The target is the immunity protein that protects Burkholderia cenocepacia from its own double-stranded DNA deaminase toxin. The site is a face of its β-sheet, where aromatic and aliphatic side chains lie among acidic ones.

Target sequence: MYADDFDGEIEIDEVDSLVEFLSRRPAFDANNFVLTFEESGFPQLNIFAKNDIAVVYYMDIGENFVSKGNSASGGTEKFYENKLGGEVDLSKDCVVSKEQMIEAAKQFFATKQRPEQLTWSEL

The starting design is a 70-residue minibinder: GASSENQLPVARRYRGVPEDATDEDLRALFAKFVAENFPGYEVEREESESFSATRKGDVTVVRQVWLRKQ

Co-folded model of the target and the binder:
Amino acid sequence: MYADDFDGEIEIDEVDSLVEFLSRRPAFDANNFVLTFEESGFPQLNIFAKNDIAVVYYMDIGENFVSKGNSASGGTEKFYENKLGGEVDLSKDCVVSKEQMIEAAKQFFATKQRPEQLTWSEL
Amino acid sequence: GASSENQLPVARRYRGVPEDATDEDLRALFAKFVAENFPGYEVEREESESFSATRKGDVTVVRQVWLRKQ
Repeated sequence: MYADDFDGEIEIDEVDSLVEFLSRRPAFDANNFVLTFEESGFPQLNIFAKNDIAVVYYMDIGENFVSKGNSASGGTEKFYENKLGGEVDLSKDCVVSKEQMIEAAKQFFATKQRPEQLTWSEL
Repeated sequence: GASSENQLPVARRYRGVPEDATDEDLRALFAKFVAENFPGYEVEREESESFSATRKGDVTVVRQVWLRKQ
């Protein structure tokens, strides 16, 4: 599996390496992960992580989803796209825990399909 | 800022990109990809790129953009 974060691309062949990689926070106590198998970019997980929270996007041809959290309060949470900042404000309704994000990424690594361990909103 | 409700971040990896490829060349490749696979979306902004050297002096480029649903 190919994986990118703030520090560039690596190739991940084992689940323990995936979990270690997803724990990286190079700047702002944050990271942005892109996980793919194919050069086409599909299927793709795109993950924003900060502290112990995350927002997860899943994209395949004609199928676009974002994680759905348990928050009912509305508002936004700030995330970062790169080491220089690249600030993005994402809905708190999409925020999941770091642990939920890691389990979803592990299922994606194993199946190459949309993780079932998250609730999703279609885009 | 981007809204998660009507926007999505799309990244694509391009391998074997010549080291002398211009930003315009990469934009053209990505614009074609978006037009083919995300009808009804427009590119709102480009946020990040990463580069990795290849064995032949070519690079791997990862480009991420935010799309807005029309």

All structures and binding effects described here are computed, not measured. Residues belong to the binder unless marked as the target's.

At the start, L8 and P9 in strand 1 rest against target Y57 and its neighbours, A11 makes a backbone hydrogen bond to target Q44, and R13 and R15 share salt bridges with target D4, E9 and E39. F33, N37 and F38 gather around target F42, while Q64 and W66 in strand 3 reach target E81. Each trial changes the parent, meaning the best design so far.

## Trial 1: F33Y + Q64R

How does F33Y + Q64R, that is, F33→Y + Q64→R, affect binding? Favourably: predicted binding improves slightly, and both changes are kept. In helix 1, Y33 still touches target F42 and adds a hydrogen bond to the backbone of target S40. R64 gives up glutamine's hydrogen bonds to target N46 and E81, stays bonded to target N32 and forms a salt bridge with target D4. Either the hydroxyl or the positive charge could account for the gain.

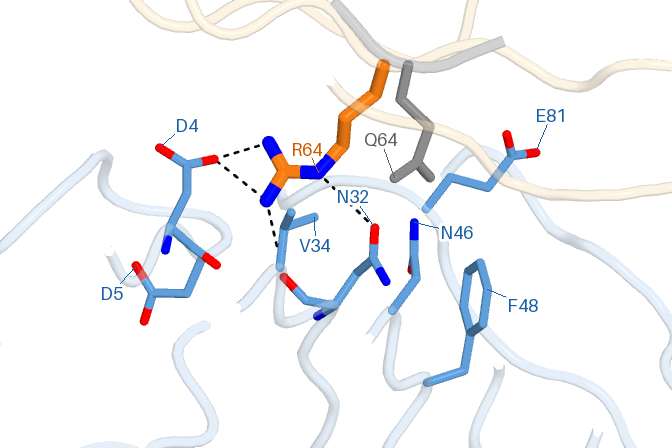
Q64→R beside target D4, N32 and E81, with the old side chain gray, the new one orange and target residues blue. Here and below, any dashes link polar atoms that lie close in one sampled model; the discussion ignores those that don't recur across predictions.

## Trial 2: positions 6, 38, 62 and 65

Could N6→K + F38→L + V62→I + V65→I cost the binder some grip? Yes, the modelled grip loosens, and the parent stays. Loop residue 38 keeps target F42 but loses target N64, while the larger I62 in strand 3 touches target V34 as well as D4. Positions 6 and 65 make no lasting contact before or after. No single change can be blamed.

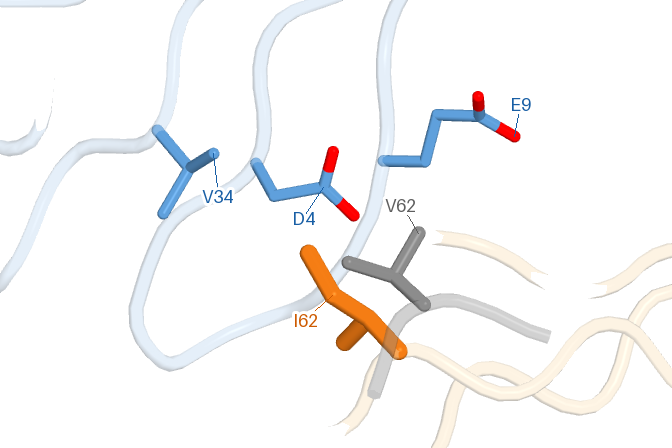
V62→I beside target D4, E9 and V34.

## Trial 3: position 65

Is binding enhanced by V65→I alone? No, it is predicted to be essentially unaltered, so the change is dropped. Neither side chain holds a contact with the target, and the previous loss probably involved the other changes.

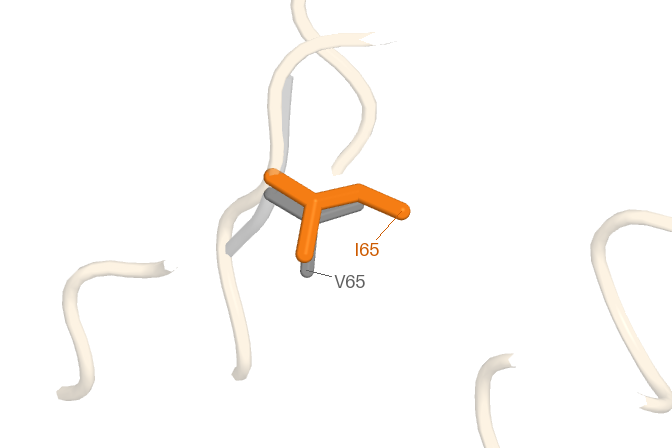
V65→I, with no target residue close enough to draw.

## Trial 4: positions 23, 49, 65 and 66

Should you prioritize D23→E + E49→K + V65→I + W66→L? Yes, predicted binding rises, and this becomes the parent. Only position 66 touches the target. Tryptophan lies against target F48, V88 and L90 and hydrogen-bonds to target E81, whereas leucine merely touches E81. Elsewhere, R12 and R45 gain contacts. A smaller side chain may let the binder settle better, but the four changes are not separated here.

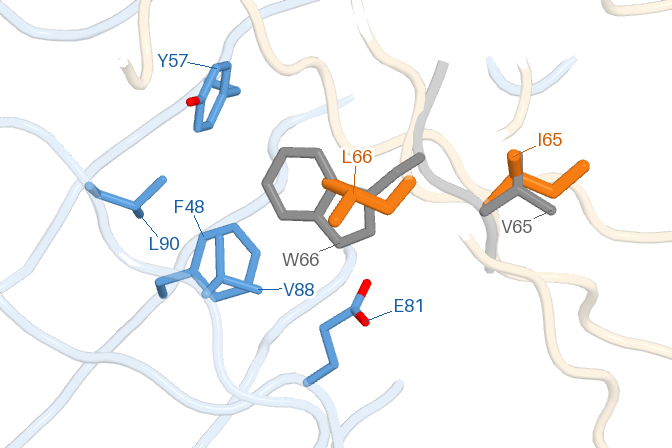
W66→L + V65→I beside target F48, Y57, E81, V88 and L90.

## Trial 5: position 43

What does V43→A do to binding? It improves computed binding and is carried forward. Neither valine nor alanine in this helix 2 position keeps contact with the target. S52 gains a hydrogen bond to the backbone of target E9 while a few other contacts lapse, so the benefit is presumably indirect.

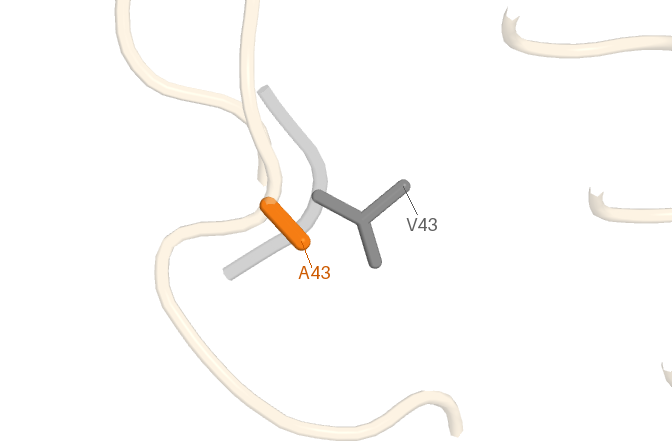
V43→A, with no target residue within drawing distance.

## Trial 6: position 12

Could R12→G weaken the binder's hold? Yes, the predicted hold loosens greatly, and the parent is retained. Arginine hydrogen-bonds to the backbone of target E39. With glycine that bond disappears and the binder shifts. Glycine's flexibility may also unsettle strand 1.

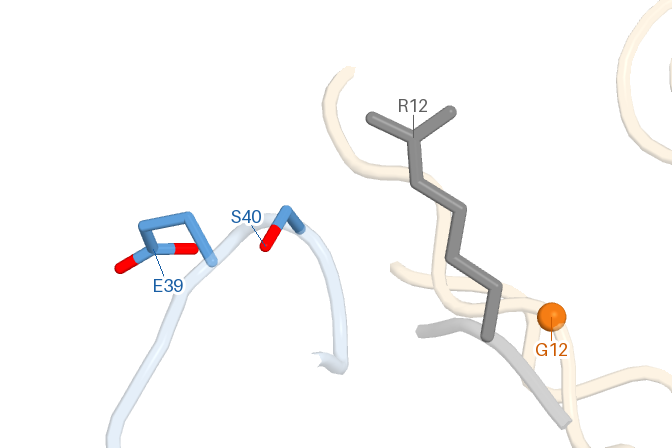
R12→G beside target E39 and S40.

## Trial 7: positions 37 and 64

Does N37→V + R64→H enhance binding? No, predicted binding is greatly diminished, and the pair is discarded. In the parent, N37 in helix 1 touches target F42, and R64 bonds to target D4 and N32. The variant cannot be placed reliably, so its contacts are unknown. Histidine, shorter and mostly uncharged, probably replaces the salt bridge poorly, though V37 may contribute.

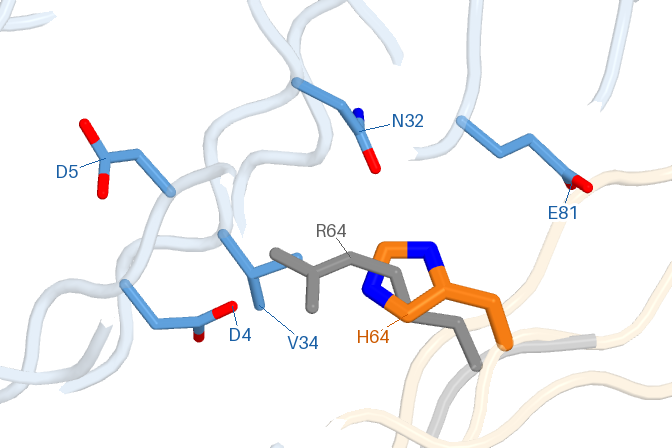
R64→H beside target D4, N32 and E81.

## Trial 8: position 66

Does L66→W deserve priority? No, expected binding falls, and leucine stays. Leucine now touches only target V88. Tryptophan adds target F48, Y57, E81 and L90, but A11 loses its contact with target V34 and its backbone hydrogen bond to target Q44. The bulky ring may gain its contacts at strand 1's expense, which suggests that W66→L helped in trial 4.

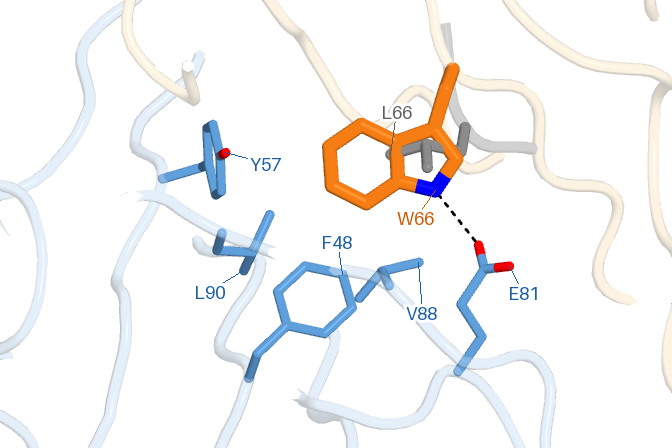
L66→W beside target F48, Y57, E81, V88 and L90.

## Trial 9: position 7

What is the effect of Q7→N? It is neutral: modelled binding is about the same, and the parent stands. Both residues hydrogen-bond to target Y57 through the strand 1 backbone, which probably explains why a shorter side chain matters little.

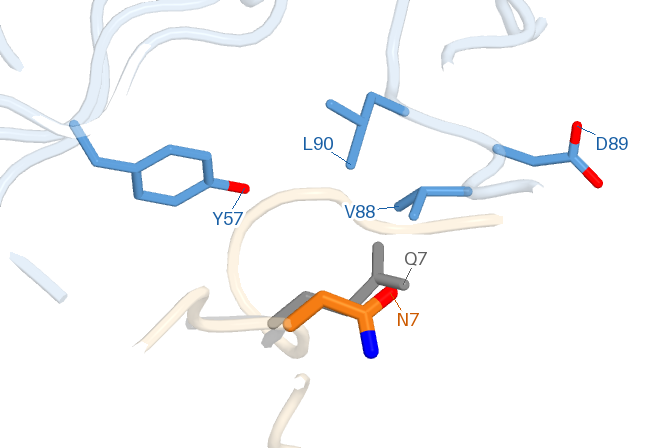
Q7→N beside target Y57, V88, D89 and L90.

## Trial 10: position 5

Might E5→Y loosen the grip? No, the predicted grip stays much as before, and the change is not kept. The loop glutamate only grazes target L123. Tyrosine spreads over target V66, C94, S121 and L123 and hydrogen-bonds to target D93. The contacts do not explain why this larger footprint brings no gain.

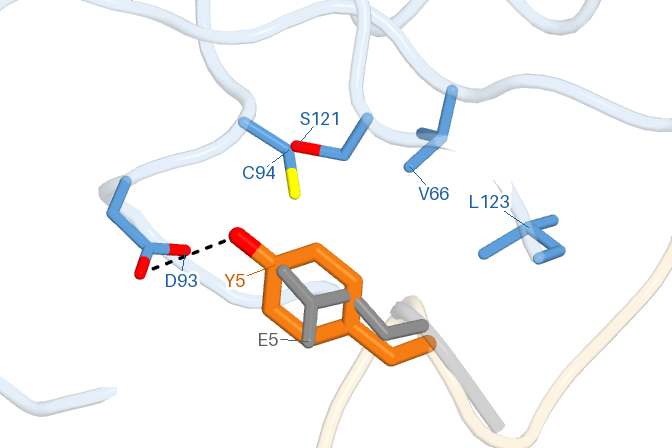
E5→Y beside target V66, D93, C94, S121 and L123.

## Trial 11: tyrosine at position 1

Is binding enhanced by G1→Y? No, computed binding is diminished, so glycine remains. Neither residue at this end of the chain stays in touch with the target, and the contacts leave the loss unexplained.

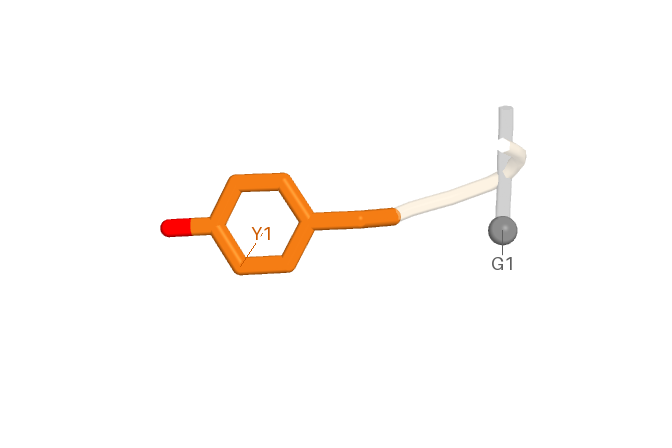
G1→Y, with no target residue near enough to show.

## Trial 12: alanine at position 1

Should you prioritize G1→A? There is no particular reason to: predicted binding is essentially unchanged, and the parent stays. Like glycine, alanine has no lasting target contact. The position seems to accept a methyl group more readily than a large ring.

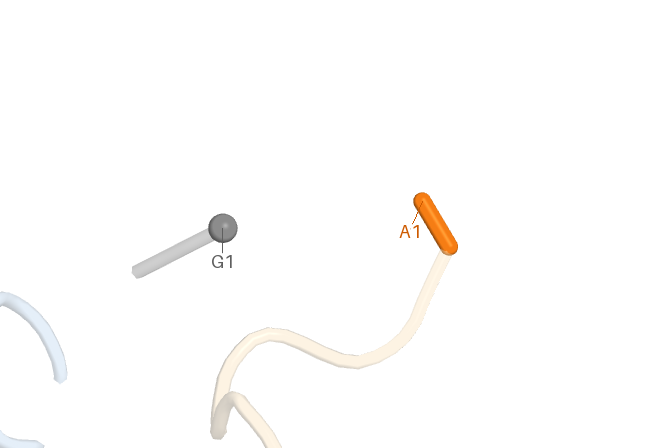
G1→A, with the old binder laid onto the new pose and no target residue close enough to draw.

## Trial 13: positions 9 and 38

How does P9→M + F38→S affect binding? Very unfavourably: predicted binding suffers badly, and neither change is kept. In the parent, P9 sits against target N46, F48 and Y57, and F38 against target F42. No dependable binding arrangement emerges for the variant. Losing either the compact proline ring or the hydrophobic cover for target F42 could be responsible.

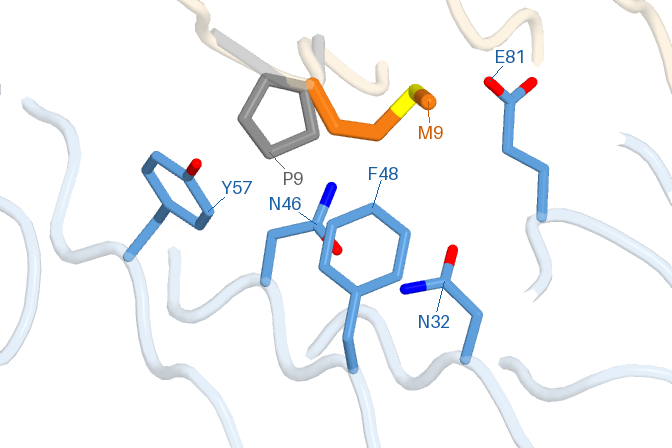
P9→M beside target N46, F48 and Y57.

## Trial 14: positions 9 and 52

Could P9→V + S52→R cost some grip? Yes, the modelled grip loosens sharply, and the parent is retained. Valine keeps target N46 and F48 and adds a backbone hydrogen bond to the former, but loses target Y57. In strand 2, R52 loses serine's hydrogen bond to the backbone of target E9 and finds no partner, despite the acidic surface. Either loss may matter.

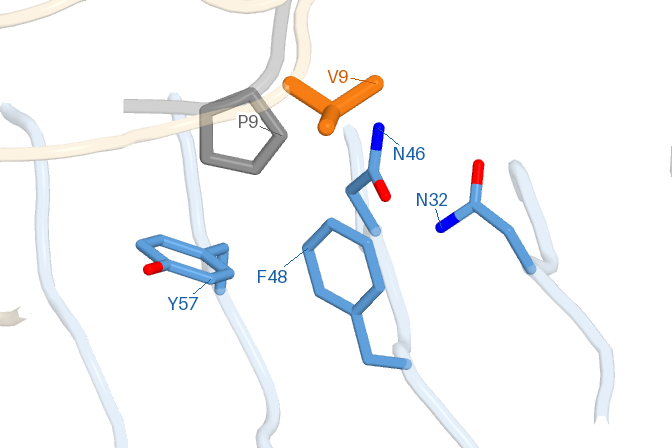
P9→V beside target N32, N46, F48 and Y57.

## Trial 15: positions 2 and 15

Does A2→L + R15→Y strengthen binding? No, predicted binding is much weaker, and the pair is dropped. L2 rests on target S91 and D93, where alanine only brushed the first. Y15 hydrogen-bonds to target E9 but cannot keep arginine's salt bridge with target E39. The binder shifts, and A11 loses its bond to target Q44. The missing charge is a plausible cause, though it is not tested alone.

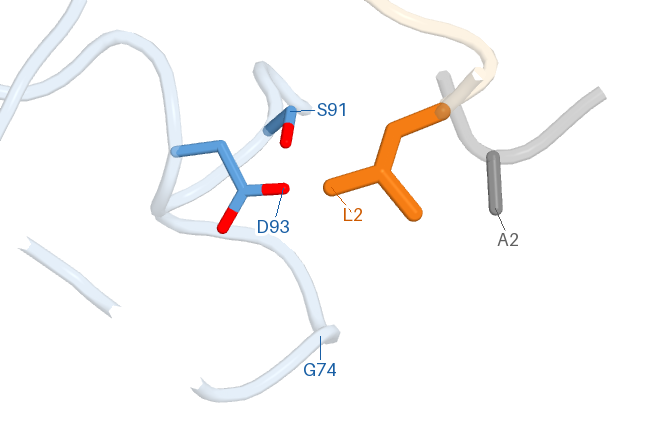
A2→L beside target G74, S91 and D93, with the old binder laid onto the new pose.

## Trial 16: positions 4 and 12

Is S4→W + R12→S worth prioritizing? No, expected binding falls steeply, and the parent stays. Tryptophan touches target S91 and C94 but loses the loop serine's hydrogen bonds to target Y57 and S91. S12 loses the bond to target E39, and the binder moves. The resemblance to trial 6 suggests that R12 matters, although W4 may add to the damage.

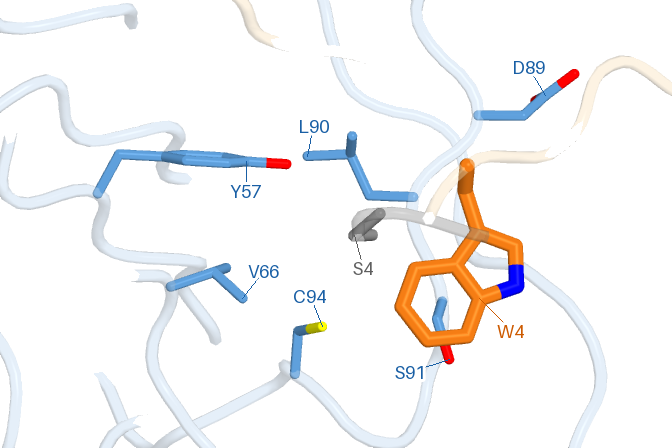
S4→W beside target Y57, L90, S91 and C94.

## Trial 17: position 41

What effect does Y41→Q have? A mildly favourable one: predicted binding improves slightly, giving a new parent. In helix 2, tyrosine skims target N64 and L123, while glutamine holds no contact. The binder shifts, Q7 gains a hydrogen bond to the backbone of target D89, and S52 moves from target E9 to target E81 and N82. The gain may come from this repositioning.

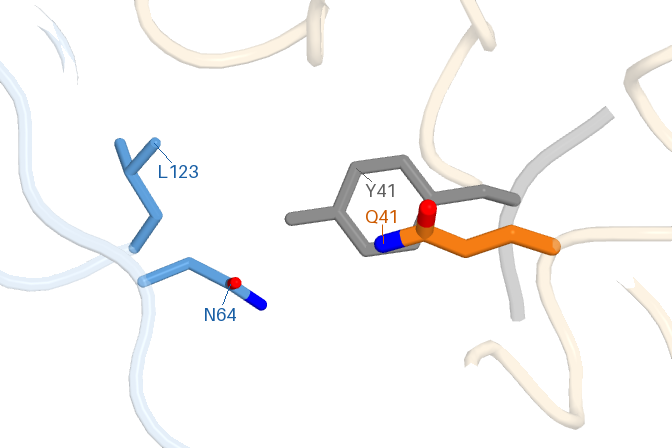
Y41→Q beside target N64 and L123.

## Trial 18: positions 38 and 62

Could F38→L + V62→I weaken the grip? No, the computed grip tightens slightly, and both changes are kept. Leucine preserves the hydrophobic contact with target F42, and position 62 has no lasting contact either way. Elsewhere, V10 gains target F42 as N37 loses it. The same pair was part of the loss in trial 2, so the different parent or the accompanying changes probably matter.

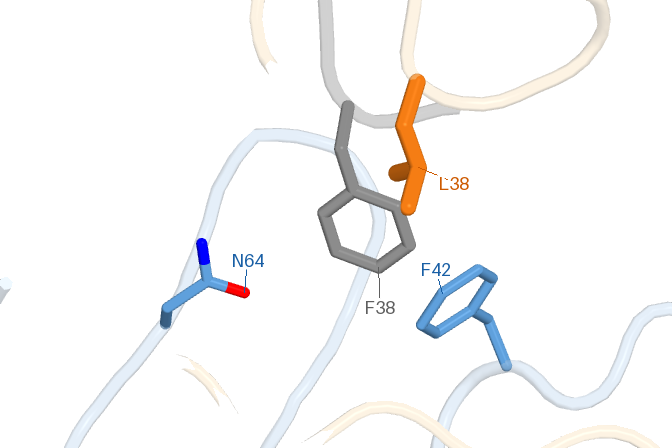
F38→L beside target F42 and N64.

## The resulting design

The best design overall comes from trial 18: GASSENQLPVARRYRGVPEDATEEDLRALFAKYVAENLPGQEAEREESKSFSATRKGDVTVIRRILLRKQ

It carries D23→E + F33→Y + F38→L + Y41→Q + V43→A + E49→K + V62→I + Q64→R + V65→I + W66→L. It is predicted to bind far better than the start, with a confidently modelled interface. Strand 3 now meets the target differently: R63 makes the bonds to target D4 and N32 that R64 made earlier, and I65 lies against target E81 and V88 in place of residue 66.

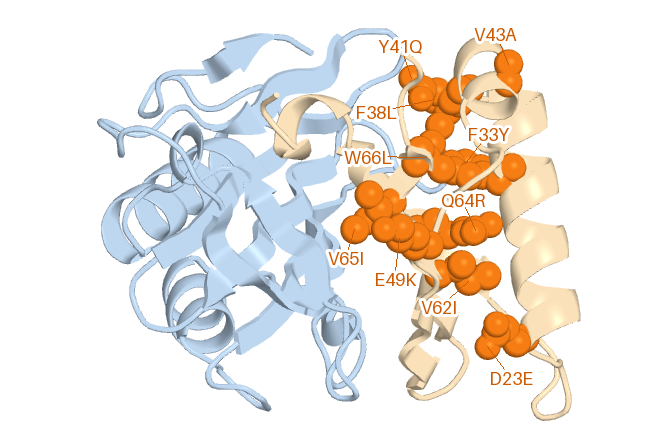
The whole final complex, with the target pale blue, the binder pale orange and side chains that differ from the start as orange spheres.

## What this target wants

The predictions favor a binder built around strand 1, with hydrophobic L8 on target M59, compact P9 against target F48 and Y57, and the A11 backbone bonded to target Q44. Arginines suit the acidic edge: R12 reaches the backbone of target E39, R13 pairs with target E9 and E39, and a strand 3 arginine pairs with target D4. Of these, only R12 is tested by a single change. Around target F42, the favored design has tyrosine at 33 and a hydrophobic residue at 38. Near target V88, leucine at 66 is preferred to tryptophan.

The predictions argue against removing R12 or placing a large aromatic ring at 1 or 66. Replacing P9, taking the charge from 15 or 64, and introducing W4, V37 or S38 also call for caution, though each is tried only alongside another change. More contacts need not mean better predicted binding, and smaller side chains at 41 and 43 are favored even though neither holds a contact with the target.